# Designing a nanobody against a PAAR repeat-containing protein

The target, a PAAR repeat-containing protein from Burkholderiaceae: MDRRFILKDDKTTHNGVVLDGIVGSSFDGRPLAYLGAPVSCHTCNTQGIIVSDGSPHTMSVMGKQVALENDLCQCKCEPLPKLVASQTMGSLTA

The starting nanobody, numbered sequentially along the chain: QVQLVESGGGLVQPGGSLRLSCAASGFTFSDYNMNWVRQPPGKGLEWVSDINRKINLKTYADSVEGRFTIIRDNDKKMVYLQMTSLKTEDTAVYYCARGGGGDILGPDLEELDYEGQGTQVTVSS

Here is the predicted structure of the unmutated complex.
């Protein structure tokens, strides 16, 4: 199963925004997002963080685990929002 | 036998540009992440950049981010380093190095294989 990389400024299913990326990383000019990165959530008006959806995360960039599409925004929403990849060219195969 | 041959160095003024090349042979090039490292005069090795074996994913040292671009061409078995806005502190011998075959990117000088003599870059007024 291929899961696309999440980048800084990518959205959630609840119109949230990934606020940070891995310094020094570039996928077509945009920083990669990572597990633990801050995410604004405009539905529950809180700032959450990216957490794993429970699947393996095997790519590490600059010492951080790369966030993947359908990882979760840990905020006050129920169910938790999912991350939506903006790019279609980069993924990991599970 | 792994071979890496660096070229394209030279003398350049601050603010100038250079493009370094690395020709690789002796291994399945597309299976490995590739790196640039440098050795400034009288100093140890400093990691500069790497590029993933499969996809267009790149990482850079903070000191070069925004100024240097790493490029690979799997068909030609080449790695390039496009350098712009060069500074005197970029003066060094530059080496390309074979990294791992996995999904770990970023500075790890001890996991690198480098076999070339490097190419000298001198940034001076």
């Amino acid at each position: 199963m291929d899961r696309r990389f999440i980048l800084k400024d990518d959205k959630t299913t609840h119109n949230g925004v990934v606020l940070d990326g891995i310094v020094g990383s570039s996928f077509d000019g945009r920083p990669l997002a990572y597990l633990g990165a801050p995410v604004s959530c405009h539905t529950c008006n809180t700032q959450g963080i990216i957490v794993s959806d429970g699947s393996p995360h095997t790519m590490s960039v600059m010492g951080k685990q790369v966030a993947l599409e359908n990882d979760l925004c840990q905020c006050k929403c129920e169910p938790l929002p999912k991350l939506v990849a903006s790019q279609t060219m980069g993924s990991l195969t599970a | 036998q792994v071979q890496l041959v660096e070229s394209g160095g030279g003398l350049v003024q601050p603010g100038g540009s250079l493009r370094l090349s690395c020709a690789a042979s002796g291994f399945t090039f597309s299976d490995y992440n590739m790196n640039w490292v440098r050795q400034p005069p009288g100093k140890g090795l400093e990691w500069v950049s790497d590029i993933n074996r499969k996809i267009n994913l790149k990482t850079y040292a903070d000191s070069v981010e925004g100024r240097f671009t790493i490029i690979r061409d799997n068909d030609k078995k080449m790695v390039y380093l496009q350098m712009t806005s060069l500074k005197t502190e970029d003066t060094a011998v530059y080496y390309c190095a074979r990294g791992g075959g996995g999904d770990i990117l970023g500075p790890d000088l001890e996991e690198l294989d480098y076999e070339g003599q490097g190419t000298q870059v001198t940034v001076s007024s």

All structures and outcomes here were computed by structure prediction, not measured in an assay.

Mutant 1. T59H, in the binder's CDR2, reduced predicted binding. Thr59 had rested against Ser25 and Met62 of the target, whereas the histidine version could not be placed with confidence. A bulky ring may fit poorly in a space that suits a small threonine.

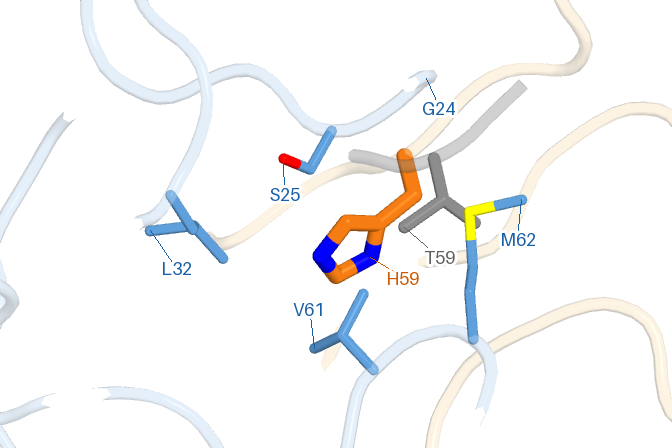
T59H near target Gly24, Ser25, Leu32, Val61 and Met62, with the old side chain in gray, the new one in orange and target residues in blue. In every panel, a dashed line is a polar contact in that particular model; only those that persist from model to model count as bonds in the text.

Mutant 2. Pairing L57Y with L105V also reduced predicted binding. In CDR2, Leu57 had lain against target Leu32 and Met59, while Leu105 made backbone hydrogen bonds with target Ser60 and Met62. No reliable pose emerged, and either the larger ring at 57 or the shorter, branched side chain at 105 could have been responsible.

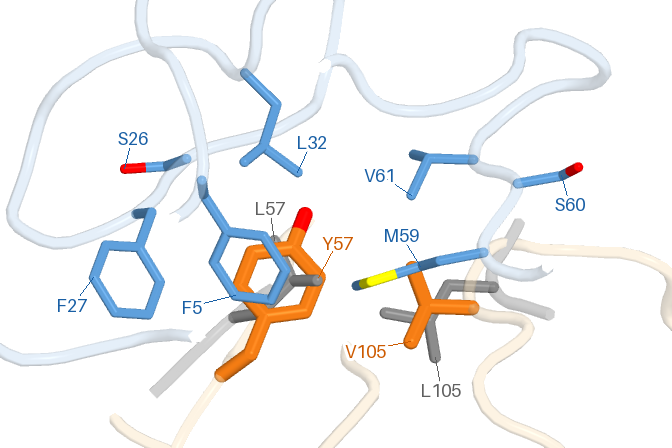
L57Y and L105V among target Phe5, Phe27, Leu32, Met59, Ser60 and Val61.

Mutant 3. With I55M and I104L together, predicted binding was reduced. Ile55 of CDR2 had contacted the target's Phe5 and Phe27, and Ile104 had only grazed its Ser60. Both substitutions kept the side chains hydrophobic, so shape may have mattered, but the modelled complex was too uncertain to show how.

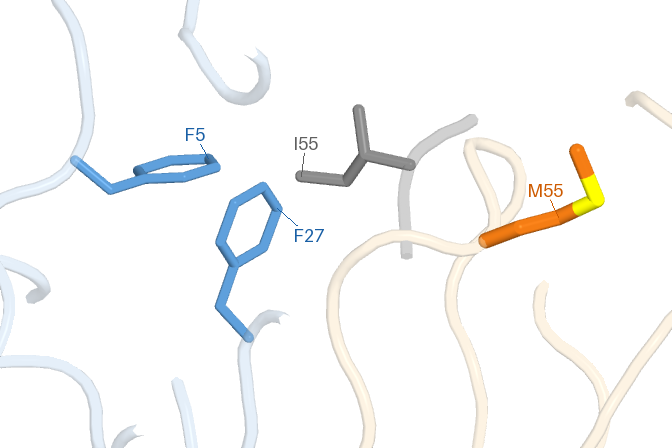
I55M laid onto the earlier design's pose, beside target Phe5 and Phe27.

Mutant 4. G101T left predicted binding essentially unchanged. Gly101 had no steady contact with the target, and the mutant's placement was too doubtful to reveal one for threonine. The starting design remained the running best.

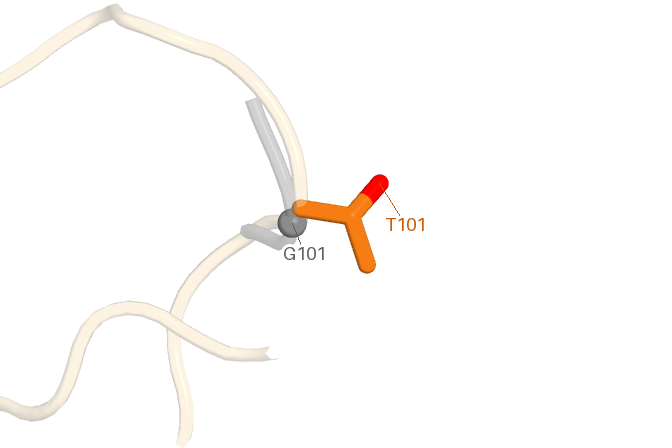
G101T, with no target residue close enough to be drawn.

Mutant 5. N56R, in CDR2, improved predicted binding and became the running best. Asn56 had hydrogen-bonded to target Asp28. Arginine formed a salt bridge with that residue and also lay against target Phe27 and Met89, while the binder's Ile55 lost its contacts with Phe5 and Phe27. The exchange probably paid because arginine offers both a positive tip for the carboxylate and a long stem for the nonpolar groups nearby.

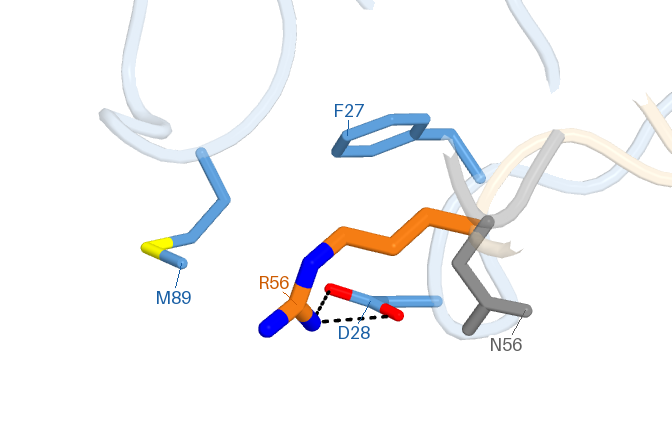
N56R beside target Phe27, Asp28 and Met89.

Mutant 6. Adding L105M improved predicted binding again, and it was carried forward. The backbone hydrogen bonds to target Ser60 and Met62 persisted, but methionine gave up the contact leucine had with target Val61 in the running best. Elsewhere, the binder's Arg56 settled against Asp28. An unbranched, flexible side chain may be easier to accommodate here, though the contacts do not clearly explain the gain.

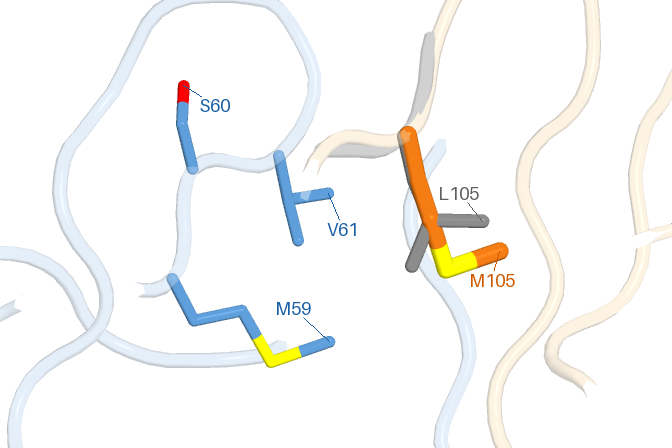
L105M alongside target Met59, Ser60 and Val61.

Mutant 7. N52W, another CDR2 substitution, improved predicted binding and joined the running best. Asn52 had scarcely reached target Met59, whereas tryptophan pressed against both Met59 and Phe5. Its broad ring probably covered a hydrophobic patch that the small, polar asparagine had left unused.

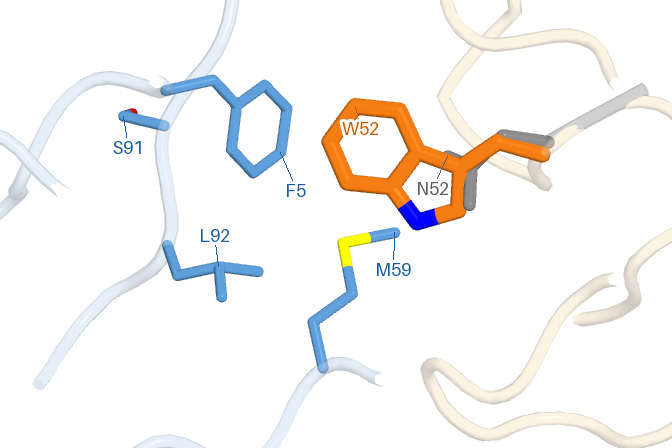
N52W with target Phe5, Met59, Ser91 and Leu92.

Mutant 8. After G106N, predicted binding was reduced. Gly106 had only brushed target Met62, and asparagine added a hydrogen bond to that residue's backbone. The binder's Met105 also gained contact with Val61, but its Pro107 came away from Met62. The new bond may not have repaid the lost packing or the loss of glycine's backbone freedom.

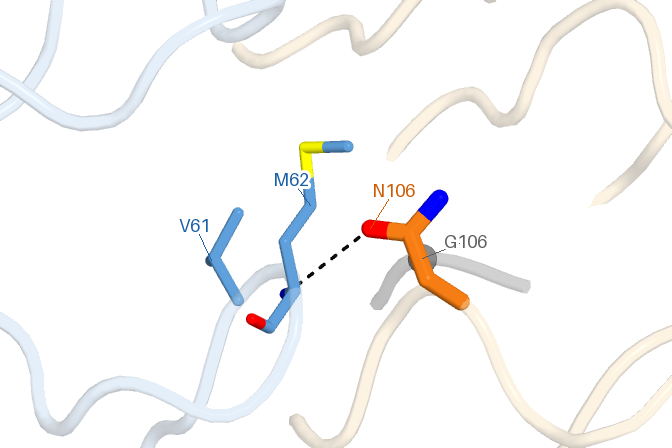
G106N next to target Val61 and Met62.

Mutant 9. T28N, in CDR1, made no appreciable difference to predicted binding and was not kept. Neither threonine nor asparagine engaged the target steadily, as expected of a position outside the interface.

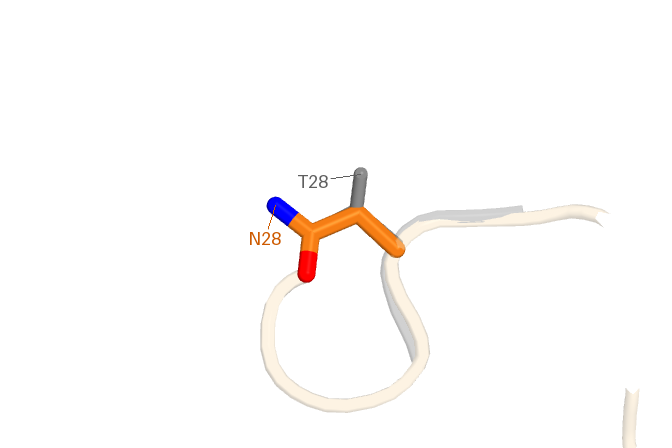
T28N, with no target residue near enough to appear.

Mutant 10. The reversion R56N reduced predicted binding. Asparagine still touched target Phe27, but the salt bridge to Asp28 disappeared, along with the packing against Asp28 and Met89. This supported the idea that arginine's charge and reach were useful, and Arg56 stayed.

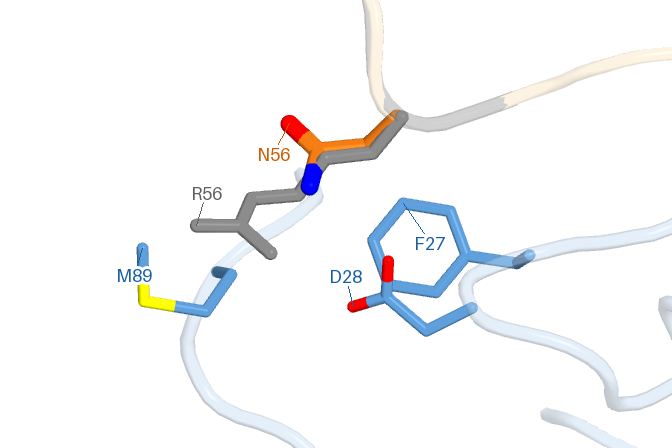
R56N facing target Phe27, Asp28 and Met89.

Mutant 11. Together, I104S and D113S improved predicted binding, and both entered the running best. Where Ile104 had just skimmed target Ser60, serine nestled against it and hydrogen-bonded to its backbone. Position 113 had no steady target contact before or after. The binder's Leu57 gained contact with Phe27, its Trp52 and Leu57 both left Met59, and its Asp103 lost a backbone hydrogen bond to Ser60. A small polar residue at 104 plausibly suits the target's exposed backbone, but neither substitution was tested alone, and removing the charge at 113 may also have helped.

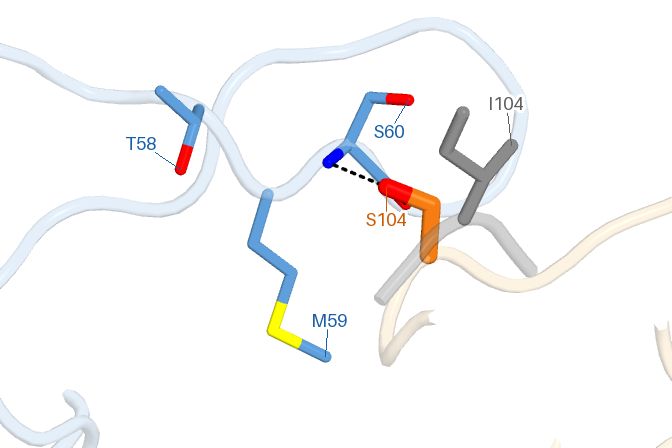
I104S beside target Thr58, Met59 and Ser60.

Mutant 12. L57K sharply reduced predicted binding. Leu57 had been tucked against the target's Phe27 and Leu32, and with lysine there was no dependable pose. Bringing a charged group into such an oily site would probably cost it its surrounding water without supplying a partner.

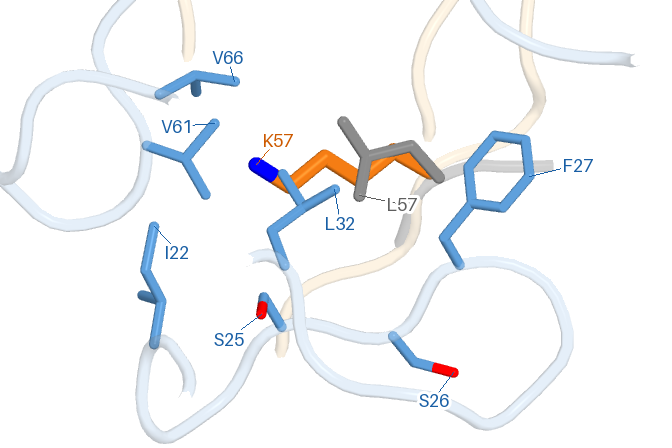
L57K laid onto the earlier design's pose, among target Ile22, Ser25, Ser26, Phe27, Leu32, Val61 and Val66.

Mutant 13. W52I brought a large reduction in predicted binding. In the running best, Trp52 lay against target Phe5 and Gly90, but the isoleucine mutant could not be positioned reliably. Hydrophobicity alone seemed insufficient: since asparagine had also done worse than tryptophan, the ring's size and flat face probably mattered.

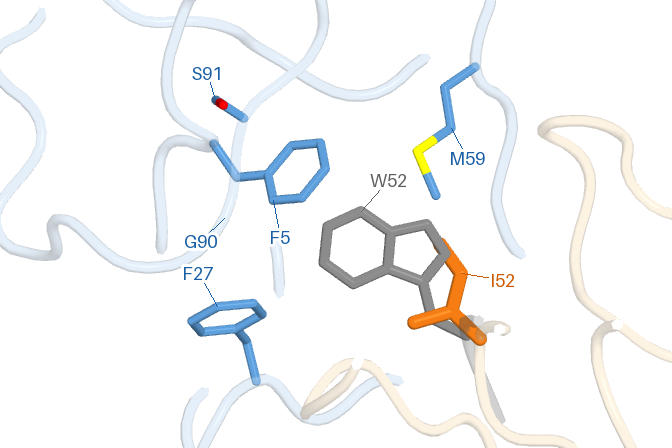
W52I near target Phe5, Phe27, Met59, Gly90 and Ser91.

Mutant 14. When L57I was combined with M105Y, predicted binding was greatly reduced. Leu57 had contacted target Phe27 and Leu32, and Met105 had paired with the backbone of target Ser60 and Met62. The mutant's pose was uncertain, so the fate of those contacts was unknown. Isoleucine branches closer to the backbone than leucine and may fit differently, but this pair could not separate that effect from tyrosine's.

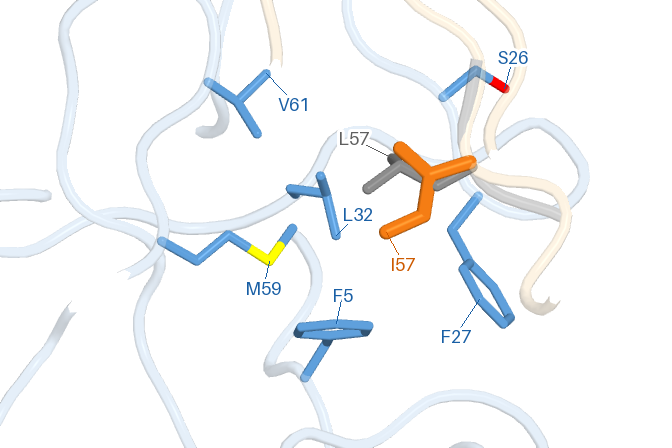
L57I among target Phe5, Ser26, Phe27, Leu32, Met59 and Val61.

Mutant 15. M105Y on its own greatly reduced predicted binding. Tyrosine kept the backbone hydrogen bonds to target Ser60 and Met62 and added packing against Met59 and Val61. Around it, the binder's Asp103 regained its backbone bond to Ser60, Ser104 traded its bond to that residue's backbone for another hydrogen bond to Ser60, and Trp52 replaced Leu57 against Phe27. The rigid ring may have forced a less favorable arrangement, although these contacts do not account for so large a drop. Tyrosine could thus have explained the previous mutant's result, leaving L57I unresolved.

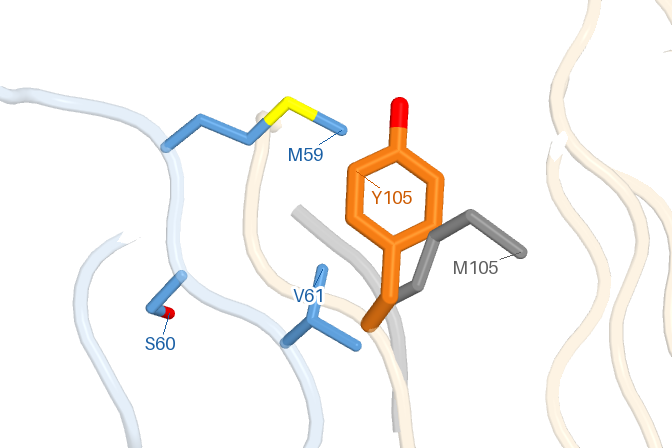
M105Y alongside target Met59, Ser60 and Val61.

Mutant 16. With G106Y, predicted binding was much reduced. Glycine had lightly touched target Met62, and tyrosine, for all its size, only grazed Met62 and Gly63. The binder's Leu57 lost Phe27, while its Trp52 gained Met59, its Met105 gained Val61 and its Ser104 added a hydrogen bond to Ser60. As both asparagine and tyrosine did worse than glycine, the chain may need flexibility or a very small residue here.

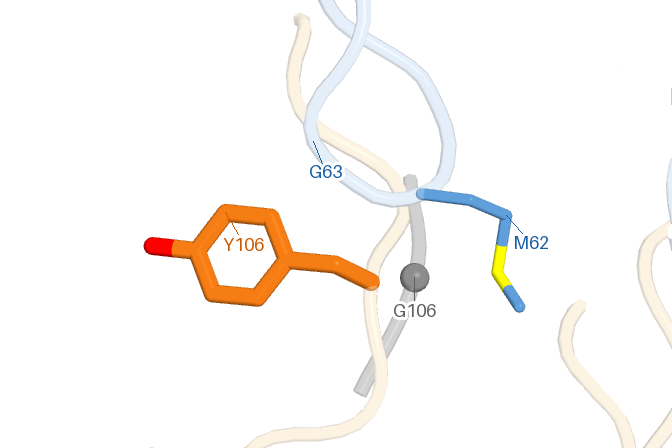
G106Y next to target Met62 and Gly63.

Mutant 17. R56N, repeated on the newer running best, reduced predicted binding by a large margin. Arg56 had contacted target Phe27, Asp28 and Met89, holding Asp28 through both a salt bridge and a backbone hydrogen bond. Asparagine made only glancing contact with target Ser26, Phe27 and Asp28. New packing of the binder's Trp52 on Met59 and Met105 on Val61 evidently did not compensate.

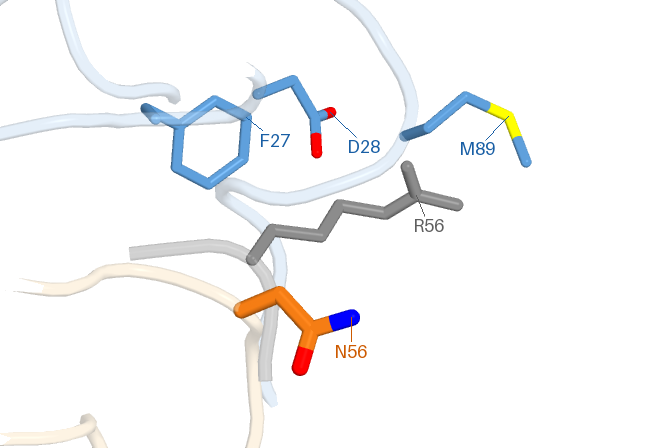
R56N with target Phe27, Asp28 and Met89.

The best design overall was mutant 11, which carried N52W, N56R, I104S, L105M and D113S. Its predicted binding was greatly improved over the start, and its interface was modelled with confidence.

Its sequence: QVQLVESGGGLVQPGGSLRLSCAASGFTFSDYNMNWVRQPPGKGLEWVSDIWRKIRLKTYADSVEGRFTIIRDNDKKMVYLQMTSLKTEDTAVYYCARGGGGDSMGPDLEELSYEGQGTQVTVSS

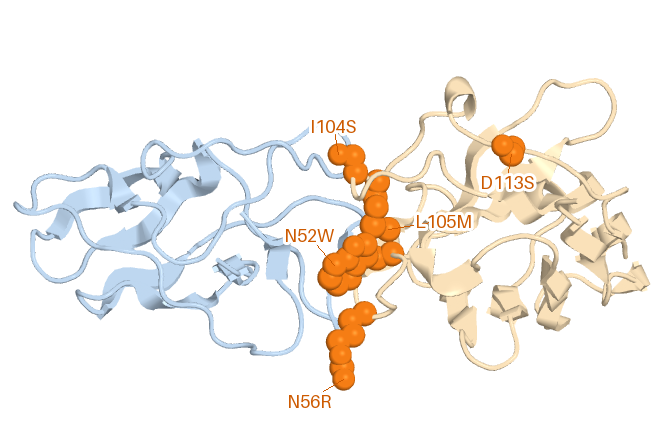
The whole final complex, with the target in pale blue, the binder in pale orange and the side chains that differ from the start as orange spheres.

For this target, the predictions favored a binder that combined backbone pairing with well-fitted side chains along two stretches. In and around CDR2, they favored a broad aromatic residue at 52 against target Phe5 and Gly90, a long positive one at 56 reaching Asp28 alongside Phe27 and Met89, and a nonpolar leucine at 57 against Phe27 and Leu32. The binder's small Thr59 met Ser25 and Met62, while its Lys58 and Tyr60, never varied, paired with the backbone of Ser26 and Gly24.

The second stretch, binder positions 103 to 107, followed the target from Met59 to Met62. Here the predictions preferred a flexible methionine at 105, glycine at 106 and a small polar serine at 104, the last tested only together with D113S. The binder's Asp103 rested against Met59, and its Pro107 and framework Trp47 against Met62.

The predictions disfavored smaller residues at 52, asparagine at 56, lysine at 57, histidine at 59, tyrosine at 105 and added bulk at 106. Extra contacts alone were a poor guide, since several mutants gained some and still had reduced predicted binding.